# Designing a nanobody against a MoaD/ThiS family protein

The target is a bacterial MoaD/ThiS family protein.

Target sequence: MLTVRLTPHLKRFFPVPDEVQVDATTLPEMVQRLDDLWPGLGFYVVDERGALRENVAIWVDGTRLLDRSRFGEPVRDGAVVHVMQALSGG

Starting nanobody, numbered sequentially along the chain: QVQLVESGGALVQPGGSLRLSCAASGFTGIPLLMRWYRQAPGKEREWVAGMYPHIGETSYEDSVKGRFTISRDDARNTVYLQMNSLKPEDTAVYYCNVLKFENYWGQGTQVTVSS

Predicted starting complex, target first:
Amino acid sequence: MLTVRLTPHLKRFFPVPDEVQVDATTLPEMVQRLDDLWPGLGFYVVDERGALRENVAIWVDGTRLLDRSRFGEPVRDGAVVHVMQALSGG
Amino acid sequence: QVQLVESGGALVQPGGSLRLSCAASGFTGIPLLMRWYRQAPGKEREWVAGMYPHIGETSYEDSVKGRFTISRDDARNTVYLQMNSLKPEDTAVYYCNVLKFENYWGQGTQVTVSS
Repeated sequence: MLTVRLTPHLKRFFPVPDEVQVDATTLPEMVQRLDDLWPGLGFYVVDERGALRENVAIWVDGTRLLDRSRFGEPVRDGAVVHVMQALSGG
Repeated sequence: QVQLVESGGALVQPGGSLRLSCAASGFTGIPLLMRWYRQAPGKEREWVAGMYPHIGETSYEDSVKGRFTISRDDARNTVYLQMNSLKPEDTAVYYCNVLKFENYWGQGTQVTVSS
């Protein structure tokens, strides 16, 4: 179970709460769950190849995911995940 | 169990058209992505087209833009690739792909554009 916090930019397109609990063990699984809950949200997070979009940044328990190849790795149960759009400097 | 079955591959002359189909079964809910890939002899498999079924957004590899169109029939759980203005360099085995928690692949269908 992950605690997910989404940037205000995404809240302009989807009626998401400040926090949402997501039953996921990886970040891609989290994205699939979010897309199920708010149809179309996955478009803003992953590109057509299923990779994290370059303009999207993710923090897990306060640590930024710098190596995007690790996007598919397991995340600890109870982690706090921030998903933010990084419009400048990626 | 999830199954993807491609059909519609054929031998066609340059400038011709084909419509590929991918019948999907064995999963529930809407996938995150539905895509077409292709693999030419001696080359790696490459992404051709994709769509996000929830919102209908589509995208294409540069060499096929304006010639290929991906679409979906929700009622039949089928994804299509309309291929127009075919060129010899489009010759490949075409694969359907669905991403729903994990990647699912079909067995492929051969498209051959002669000359």

Every structure and binding outcome here is a computed prediction rather than a measurement.

## CDR1 and CDR2 around the target's Glu48

The starting design is our baseline, and the first mutant changes its leucine 33 to arginine. This CDR1 leucine rests against the target's Glu48. Predicted binding drops sharply, and the complex cannot be modelled reliably. Opposite charges look attractive on paper, but this spot may need leucine's compact, nonpolar shape.

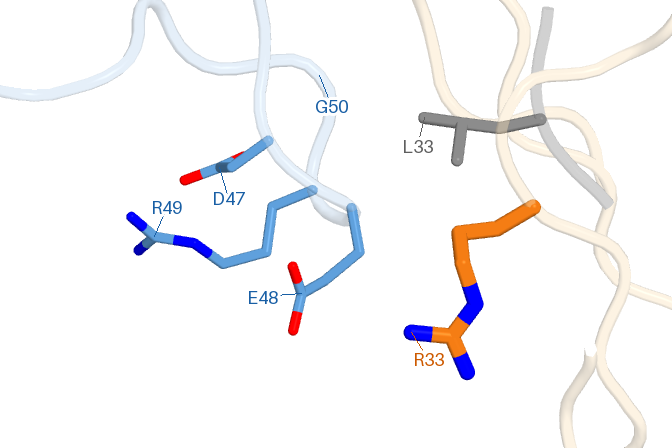
Leucine 33 to arginine near the target's Glu48 and Arg49, with the old side chain gray, the new one orange and target residues blue. Only one of the repeated predictions is pictured each time, with dashes for its possible hydrogen bonds; only those that persist from model to model count as bonds in the text.

Next we change the same Glu48 neighbor, leucine 33, to histidine. The replacement is a large predicted loss for binding, again without a dependable structure. A flat, polar ring is probably a poor substitute for a branched hydrocarbon.

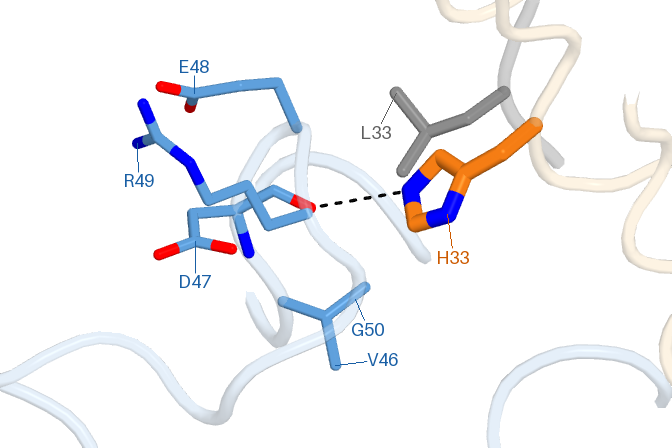
Leucine 33 to histidine, with target residues Val46 through Gly50.

In CDR2, we change tyrosine 52 to arginine. The tyrosine lies against the target's Phe43, Asp47 and Glu48, and hydrogen-bonds to Arg53 and the backbone from Val46 to Glu48. This mutant is predicted to be strongly affinity-lowering, and its placement is uncertain. Arginine may lack the ring shape that this site needs.

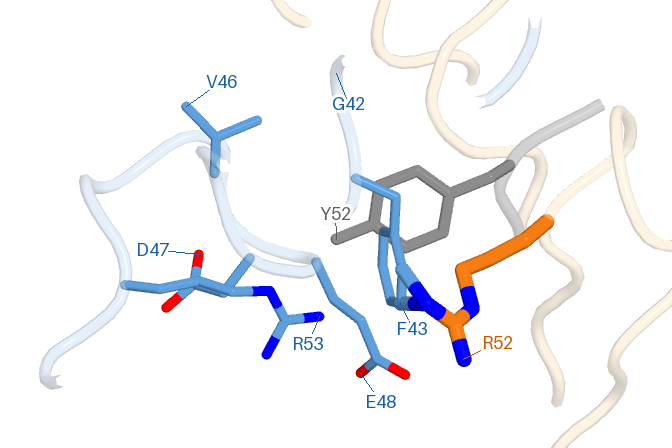
Tyrosine 52 to arginine, with the target's Phe43, Val46, Asp47, Glu48 and Arg53.

Changing leucine 33 to glycine removes the side chain that meets the target's Glu48. Modelled binding falls steeply, with no convincing complex. Since arginine, histidine and glycine all fare badly, leucine likely supplies both useful volume and a nonpolar surface.

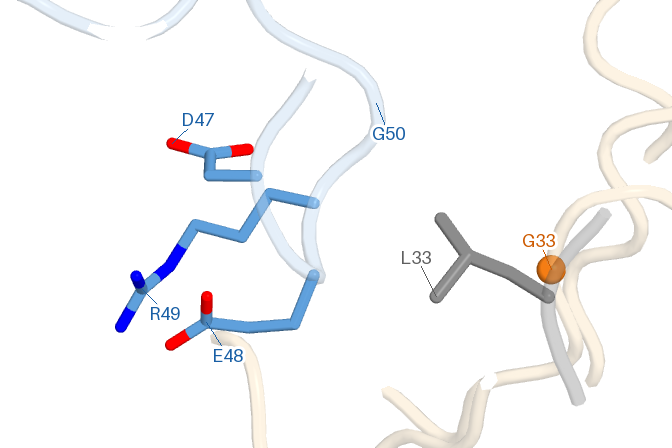
Leucine 33 to glycine, with target residues Asp47 through Gly50.

We now combine leucine 33 to arginine, histidine 54 to aspartate and serine 59 to lysine. The leucine and serine contact the target's Glu48, and the histidine contacts Pro39. The set is a heavy loss for predicted binding and yields no trustworthy structure. Arg33 alone is already damaging, so we cannot judge its companions.

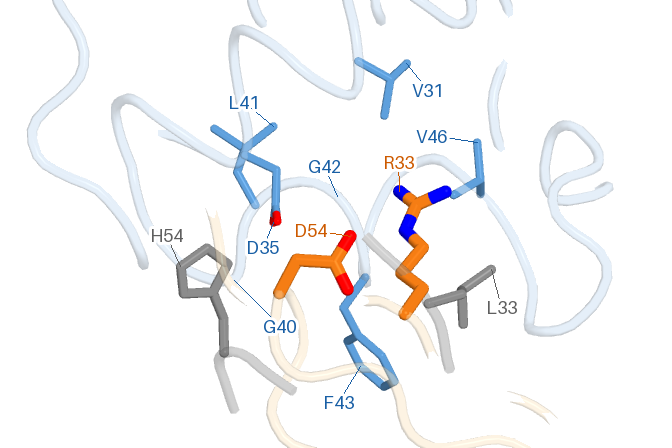
Leucine 33 to arginine and histidine 54 to aspartate, overlaid on the baseline pose near the target's Asp35, Phe43 and Val46.

## CDR3 and CDR1 along the target's helix and loop

In CDR3, we change lysine 100 to tyrosine. The lysine only grazes Gln32 and Asp36 on a target helix. The mutant is predicted to be strongly affinity-enhancing and becomes the baseline. Tyr100 settles against Gln32, whose hydrogen bond with the nanobody backbone shifts from Phe101 to Ile30. A broad, rigid ring probably covers the glutamine better than a flexible lysine does.

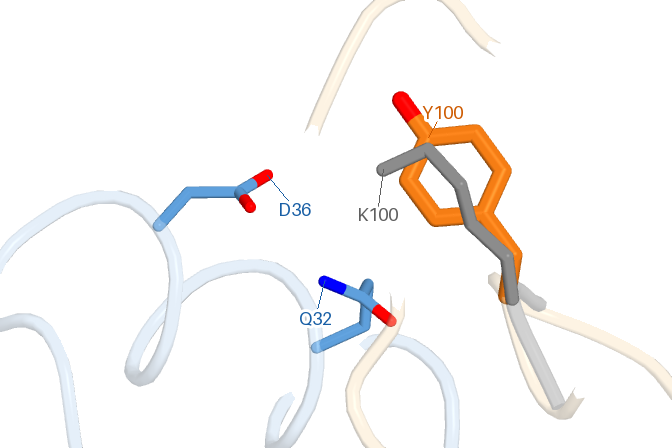
Lysine 100 to tyrosine, with the target's Gln32 and Asp36.

The next mutant combines tyrosine 52 to phenylalanine, tyrosine 100 to lysine and phenylalanine 101 to tyrosine. Tyr52 meets the target's Phe43 and neighboring loop, Tyr100 covers Gln32, and Phe101 contacts Glu29, Gln32 and Arg33. Computed binding goes down.

Lys100 forms a salt bridge with the target's Asp36, and Tyr101 hydrogen-bonds to Asp36 and, through its backbone, to Gln32. Phe52 keeps its packing without tyrosine's hydrogen bonds. Elsewhere, Ile30 loses its bond to Gln32, and Leu32 leaves the target's Val46. Giving up Tyr100 is a plausible cause, although this mutant does not isolate it.

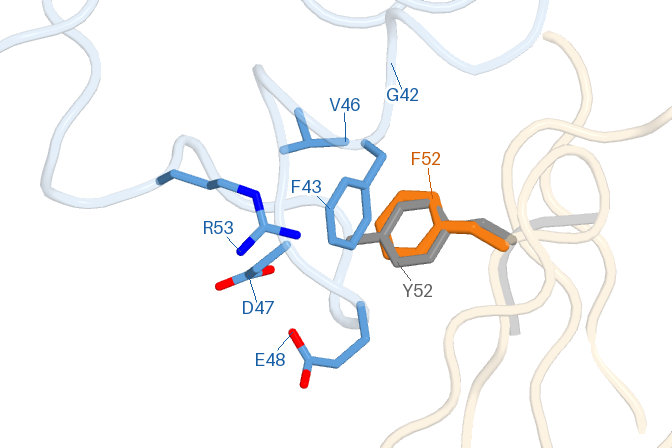
Tyrosine 52 to phenylalanine, with the target's Phe43, Val46, Asp47, Glu48 and Arg53.

We next try leucine 32 to asparagine, leucine 99 to lysine and phenylalanine 101 to tyrosine. Leu32 contacts the target's Asp35, Gly42 and Val46, and its backbone bonds to Gln32. Leu99 brushes Gln32 and Gly50, while Phe101 lies along the helix. Together they are a large predicted loss for binding, leaving the binding mode unresolved. Making these nonpolar positions more polar may be costly, but we cannot single one out.

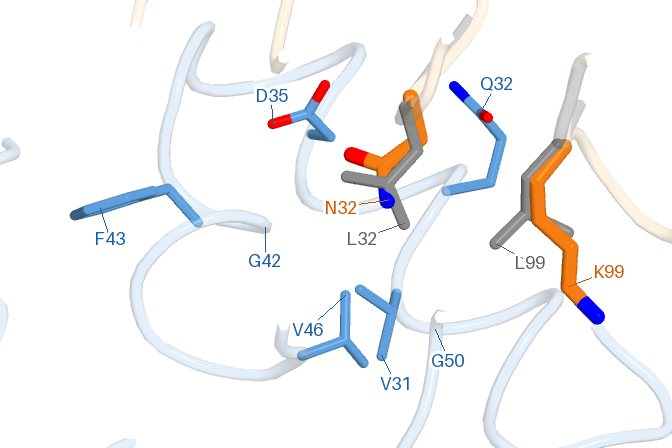
Leucine 32 to asparagine and leucine 99 to lysine, overlaid on the baseline pose near the target's Gln32, Asp35, Val46 and Gly50.

At the end of CDR1, we change arginine 35 to lysine. The arginine hydrogen-bonds to the backbone of the target's Glu48 and Arg49. This mutant is modelled as affinity-enhancing and becomes the baseline. Lys35 gives up the Glu48 bond but keeps the one to Arg49 and now packs against that residue, while Leu32 gains contact with the target's Val31. The slimmer side chain may allow a closer fit.

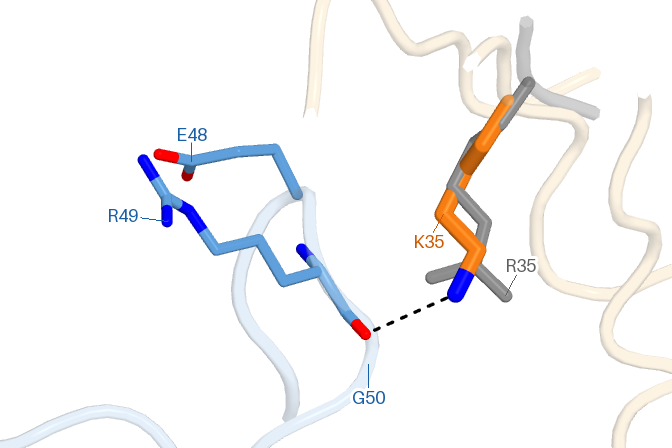
Arginine 35 to lysine, with the target's Glu48, Arg49 and Gly50.

## Around the target's Phe43 and Gln32

This mutant combines proline 31 to tyrosine, tyrosine 52 to leucine and glutamate 57 to arginine. Pro31 skims the target's Gln32 and Asp35, Tyr52 meets Phe43 and the Glu48 loop, and Glu57 rests on Phe43. Predicted binding declines sharply, and no reliable complex emerges. Losing the ring at 52 could be responsible, as could losing proline's hold on the shape of CDR1.

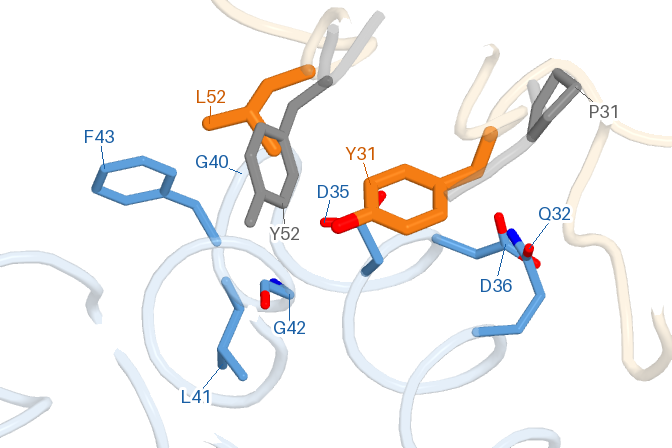
Tyrosine 52 to leucine and proline 31 to tyrosine, overlaid on the baseline pose near the target's Gln32, Asp35, Asp36 and Phe43.

Now we take tyrosine 52 to phenylalanine alone. The tyrosine packs against the target's Phe43 and Glu48 and hydrogen-bonds to Arg53 and the loop backbone. The replacement is about binding-neutral in the prediction, so the baseline stands. Phe52 loses those hydrogen bonds but contacts Phe43, Val46, Asp47 and Glu48, and Leu33 reaches the target's Arg49. The ring appears to matter more than the hydroxyl, perhaps because those polar partners can bond to water instead.

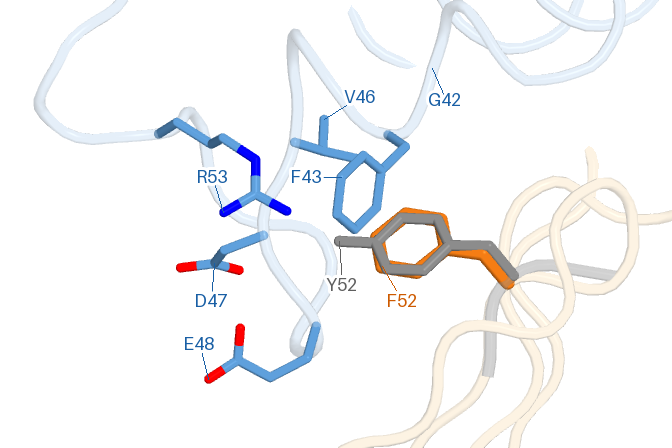
Tyrosine 52 to phenylalanine, with the target's Phe43, Val46, Asp47, Glu48 and Arg53.

We then change tyrosine 100 to isoleucine, at the position covering the target's Gln32. The mutant is predicted to be strongly affinity-lowering. Ile100 hardly reaches Gln32, although the Phe101 backbone regains its bond to that glutamine. Hydrophobicity alone seems insufficient without the reach and flat face of tyrosine.

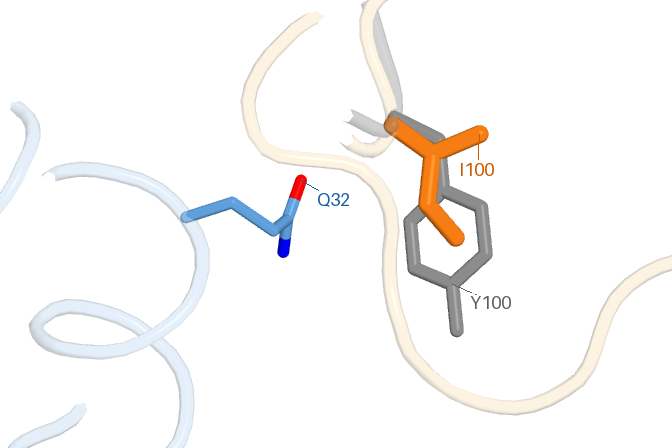
Tyrosine 100 to isoleucine, with the target's Gln32.

The next combination is tyrosine 52 to lysine, leucine 99 to serine and tyrosine 100 to histidine. The tyrosines contact the target's Phe43 region and Gln32, respectively, while the leucine makes only glancing contact with Gln32 and Gly50. Expected binding drops steeply, and the nanobody has no well-defined placement. Removing both tyrosines is a likely cause, though the individual effects remain unknown.

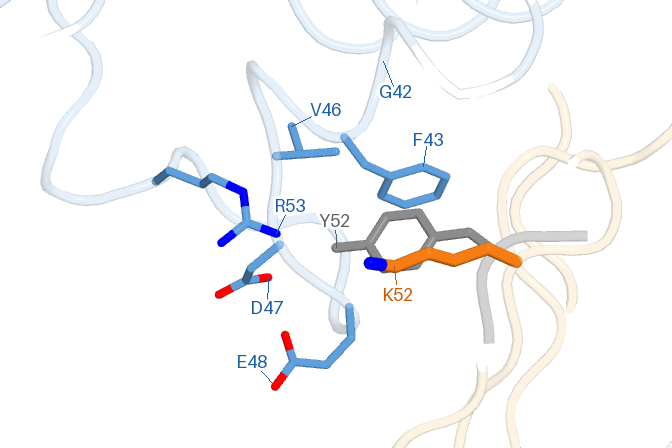
Tyrosine 52 to lysine, with the target's Phe43, Val46, Asp47, Glu48 and Arg53.

## CDR2 from the target's Asp35 to Glu48

We combine tyrosine 52 to phenylalanine, histidine 54 to arginine and serine 59 to aspartate. The old side chains meet the target's Phe43 and adjacent loop, Pro39, and Glu48, respectively. The combination is a predicted gain for binding, and all its replacements enter the baseline.

Arg54 keeps the Pro39 contact, forms salt bridges with the target's Asp35 and Asp36, and hydrogen-bonds to the Asp35 backbone. Phe52 packs as it did alone. Framework Trp47 gains a hydrogen bond to the Glu48 backbone, while Leu32 loses contact with the target's Gly42 and Val46. Both Asp59 and Glu57 now put negative charge near Glu48, normally a disadvantage. Arg54 offers an appealing explanation, but its contribution cannot be separated from the others.

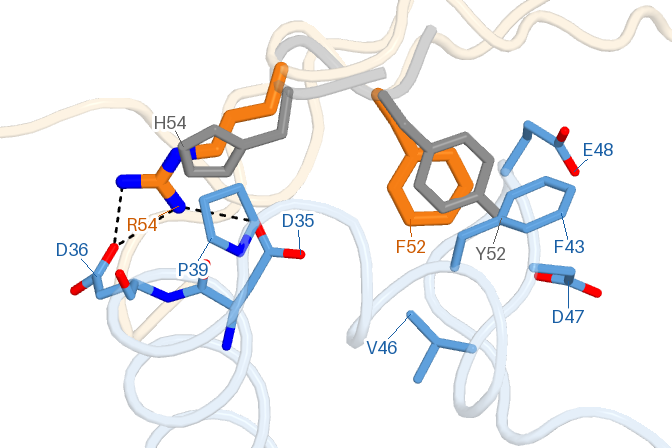
Tyrosine 52 to phenylalanine and histidine 54 to arginine, with the target's Asp35, Asp36, Pro39, Phe43 and Glu48.

Next we change threonine 58 to tyrosine, at a position that just brushes the target's Glu48. This mutant is computed to be roughly affinity-preserving and is not carried forward. Tyr58 remains equally peripheral, and Arg54 loses its packing against the target's Asp36. The added ring apparently finds little to touch.

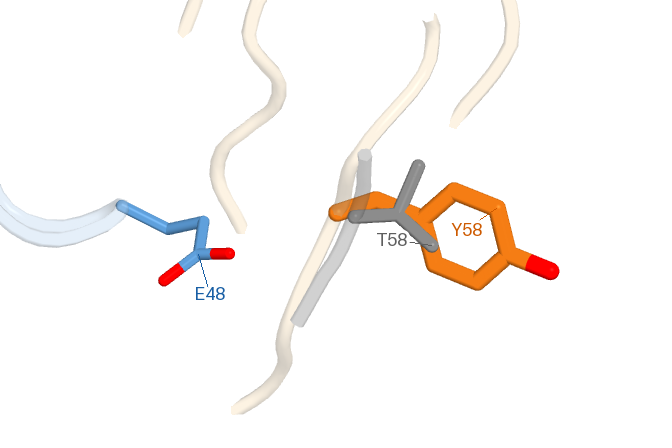
Threonine 58 to tyrosine, with the target's Glu48.

We then change phenylalanine 52 to valine. The ring spans the target's Phe43, Val46, Asp47 and Glu48. Predicted binding falls sharply. Val52 reaches only Phe43, Trp47 loses its hold on Glu48, and Arg54 no longer packs against Asp36. A new contact between Leu32 and the target's Gln32 does not compensate. Valine is probably too short to fill a site that suits an aromatic ring.

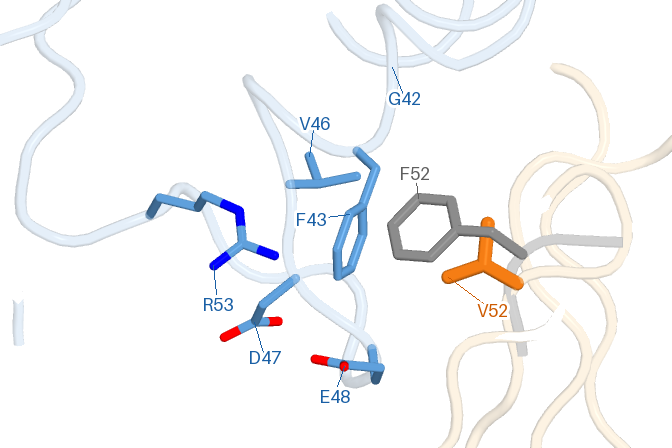
Phenylalanine 52 to valine, with the target's Phe43, Val46, Asp47, Glu48 and Arg53.

Another mutant combines methionine 34 to valine, glutamate 57 to arginine and threonine 58 to tyrosine. Met34 has no lasting target contact, Glu57 lies against the target's Phe43 near Glu48, and Thr58 grazes Glu48. The set is modelled as about binding-neutral, leaving the baseline unchanged. Arg57 keeps the Phe43 contact and removes a like-charge pairing, while Val34 and Tyr58 add no contacts. That repulsion may cost little, unless the replacements offset one another.

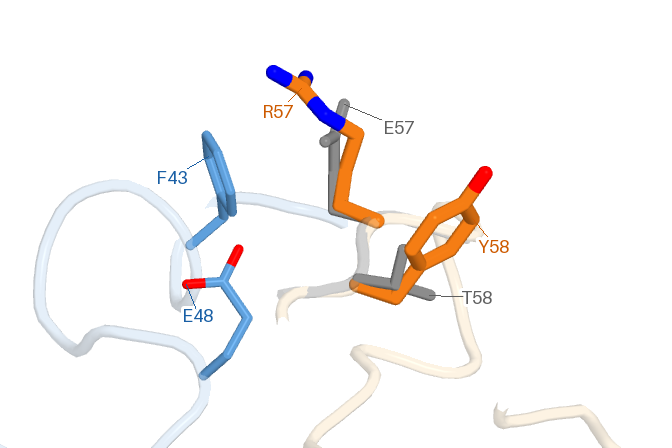
Glutamate 57 to arginine and threonine 58 to tyrosine, with the target's Phe43 and Glu48.

We also change arginine 54 to proline. The arginine pairs with the target's Asp35 and Asp36 and rests against Pro39. The mutant is predicted to be strongly affinity-lowering. Pro54 makes only faint contact with Asp35 and Pro39, and the salt bridges disappear. This supports a role for the arginine, although proline may also distort CDR2.

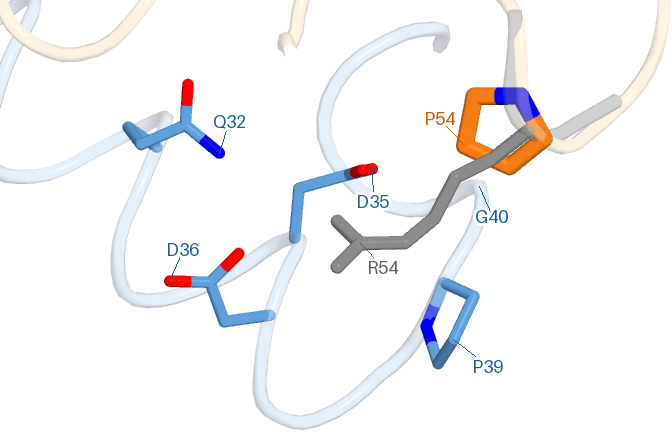
Arginine 54 to proline, with the target's Gln32, Asp35, Asp36, Pro39 and Gly40.

## The interface as a whole

The best design carries arginine 35 to lysine, tyrosine 52 to phenylalanine, histidine 54 to arginine, serine 59 to aspartate and lysine 100 to tyrosine. It is predicted to bind far better than the starting nanobody, with a confidently modelled interface.

Final sequence: QVQLVESGGALVQPGGSLRLSCAASGFTGIPLLMKWYRQAPGKEREWVAGMFPRIGETDYEDSVKGRFTISRDDARNTVYLQMNSLKPEDTAVYYCNVLYFENYWGQGTQVTVSS

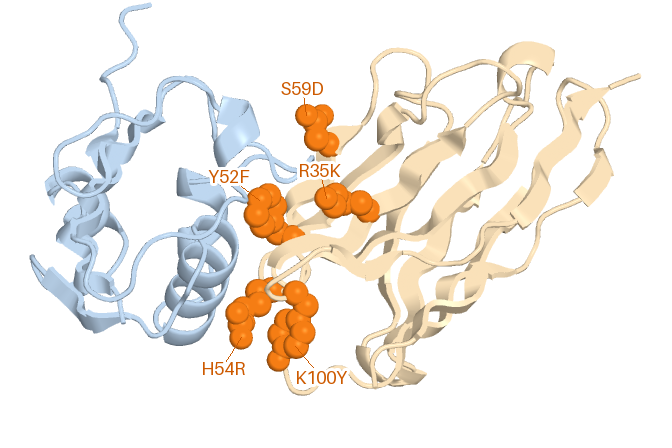
The final complex, with the target pale blue, the nanobody pale orange and side chains that differ from the start as orange spheres.

Along the target's helix, the predictions favor tyrosine at nanobody position 100 against Gln32, and a long, positive side chain at 54 toward Asp35 and Asp36, though arginine's gain comes only in combination. Leu32 and Phe101 also contact this helix, but neither is tested alone.

At the target's Phe43 and neighboring loop, they favor an aromatic ring at 52, with the hydroxyl optional, leucine at 33 against Glu48, and lysine over arginine at 35 beside Arg49. Nanobody positions 34, 57 and 58 appear more tolerant, and Asp59 has no demonstrated benefit of its own.

The predictions argue against small or charged residues at 52, polar residues or glycine at 33, lysine or isoleucine at 100, and proline at 54. In particular, they give no support to trading a well-fitted leucine or aromatic ring for a positive charge merely because an acidic target residue is nearby.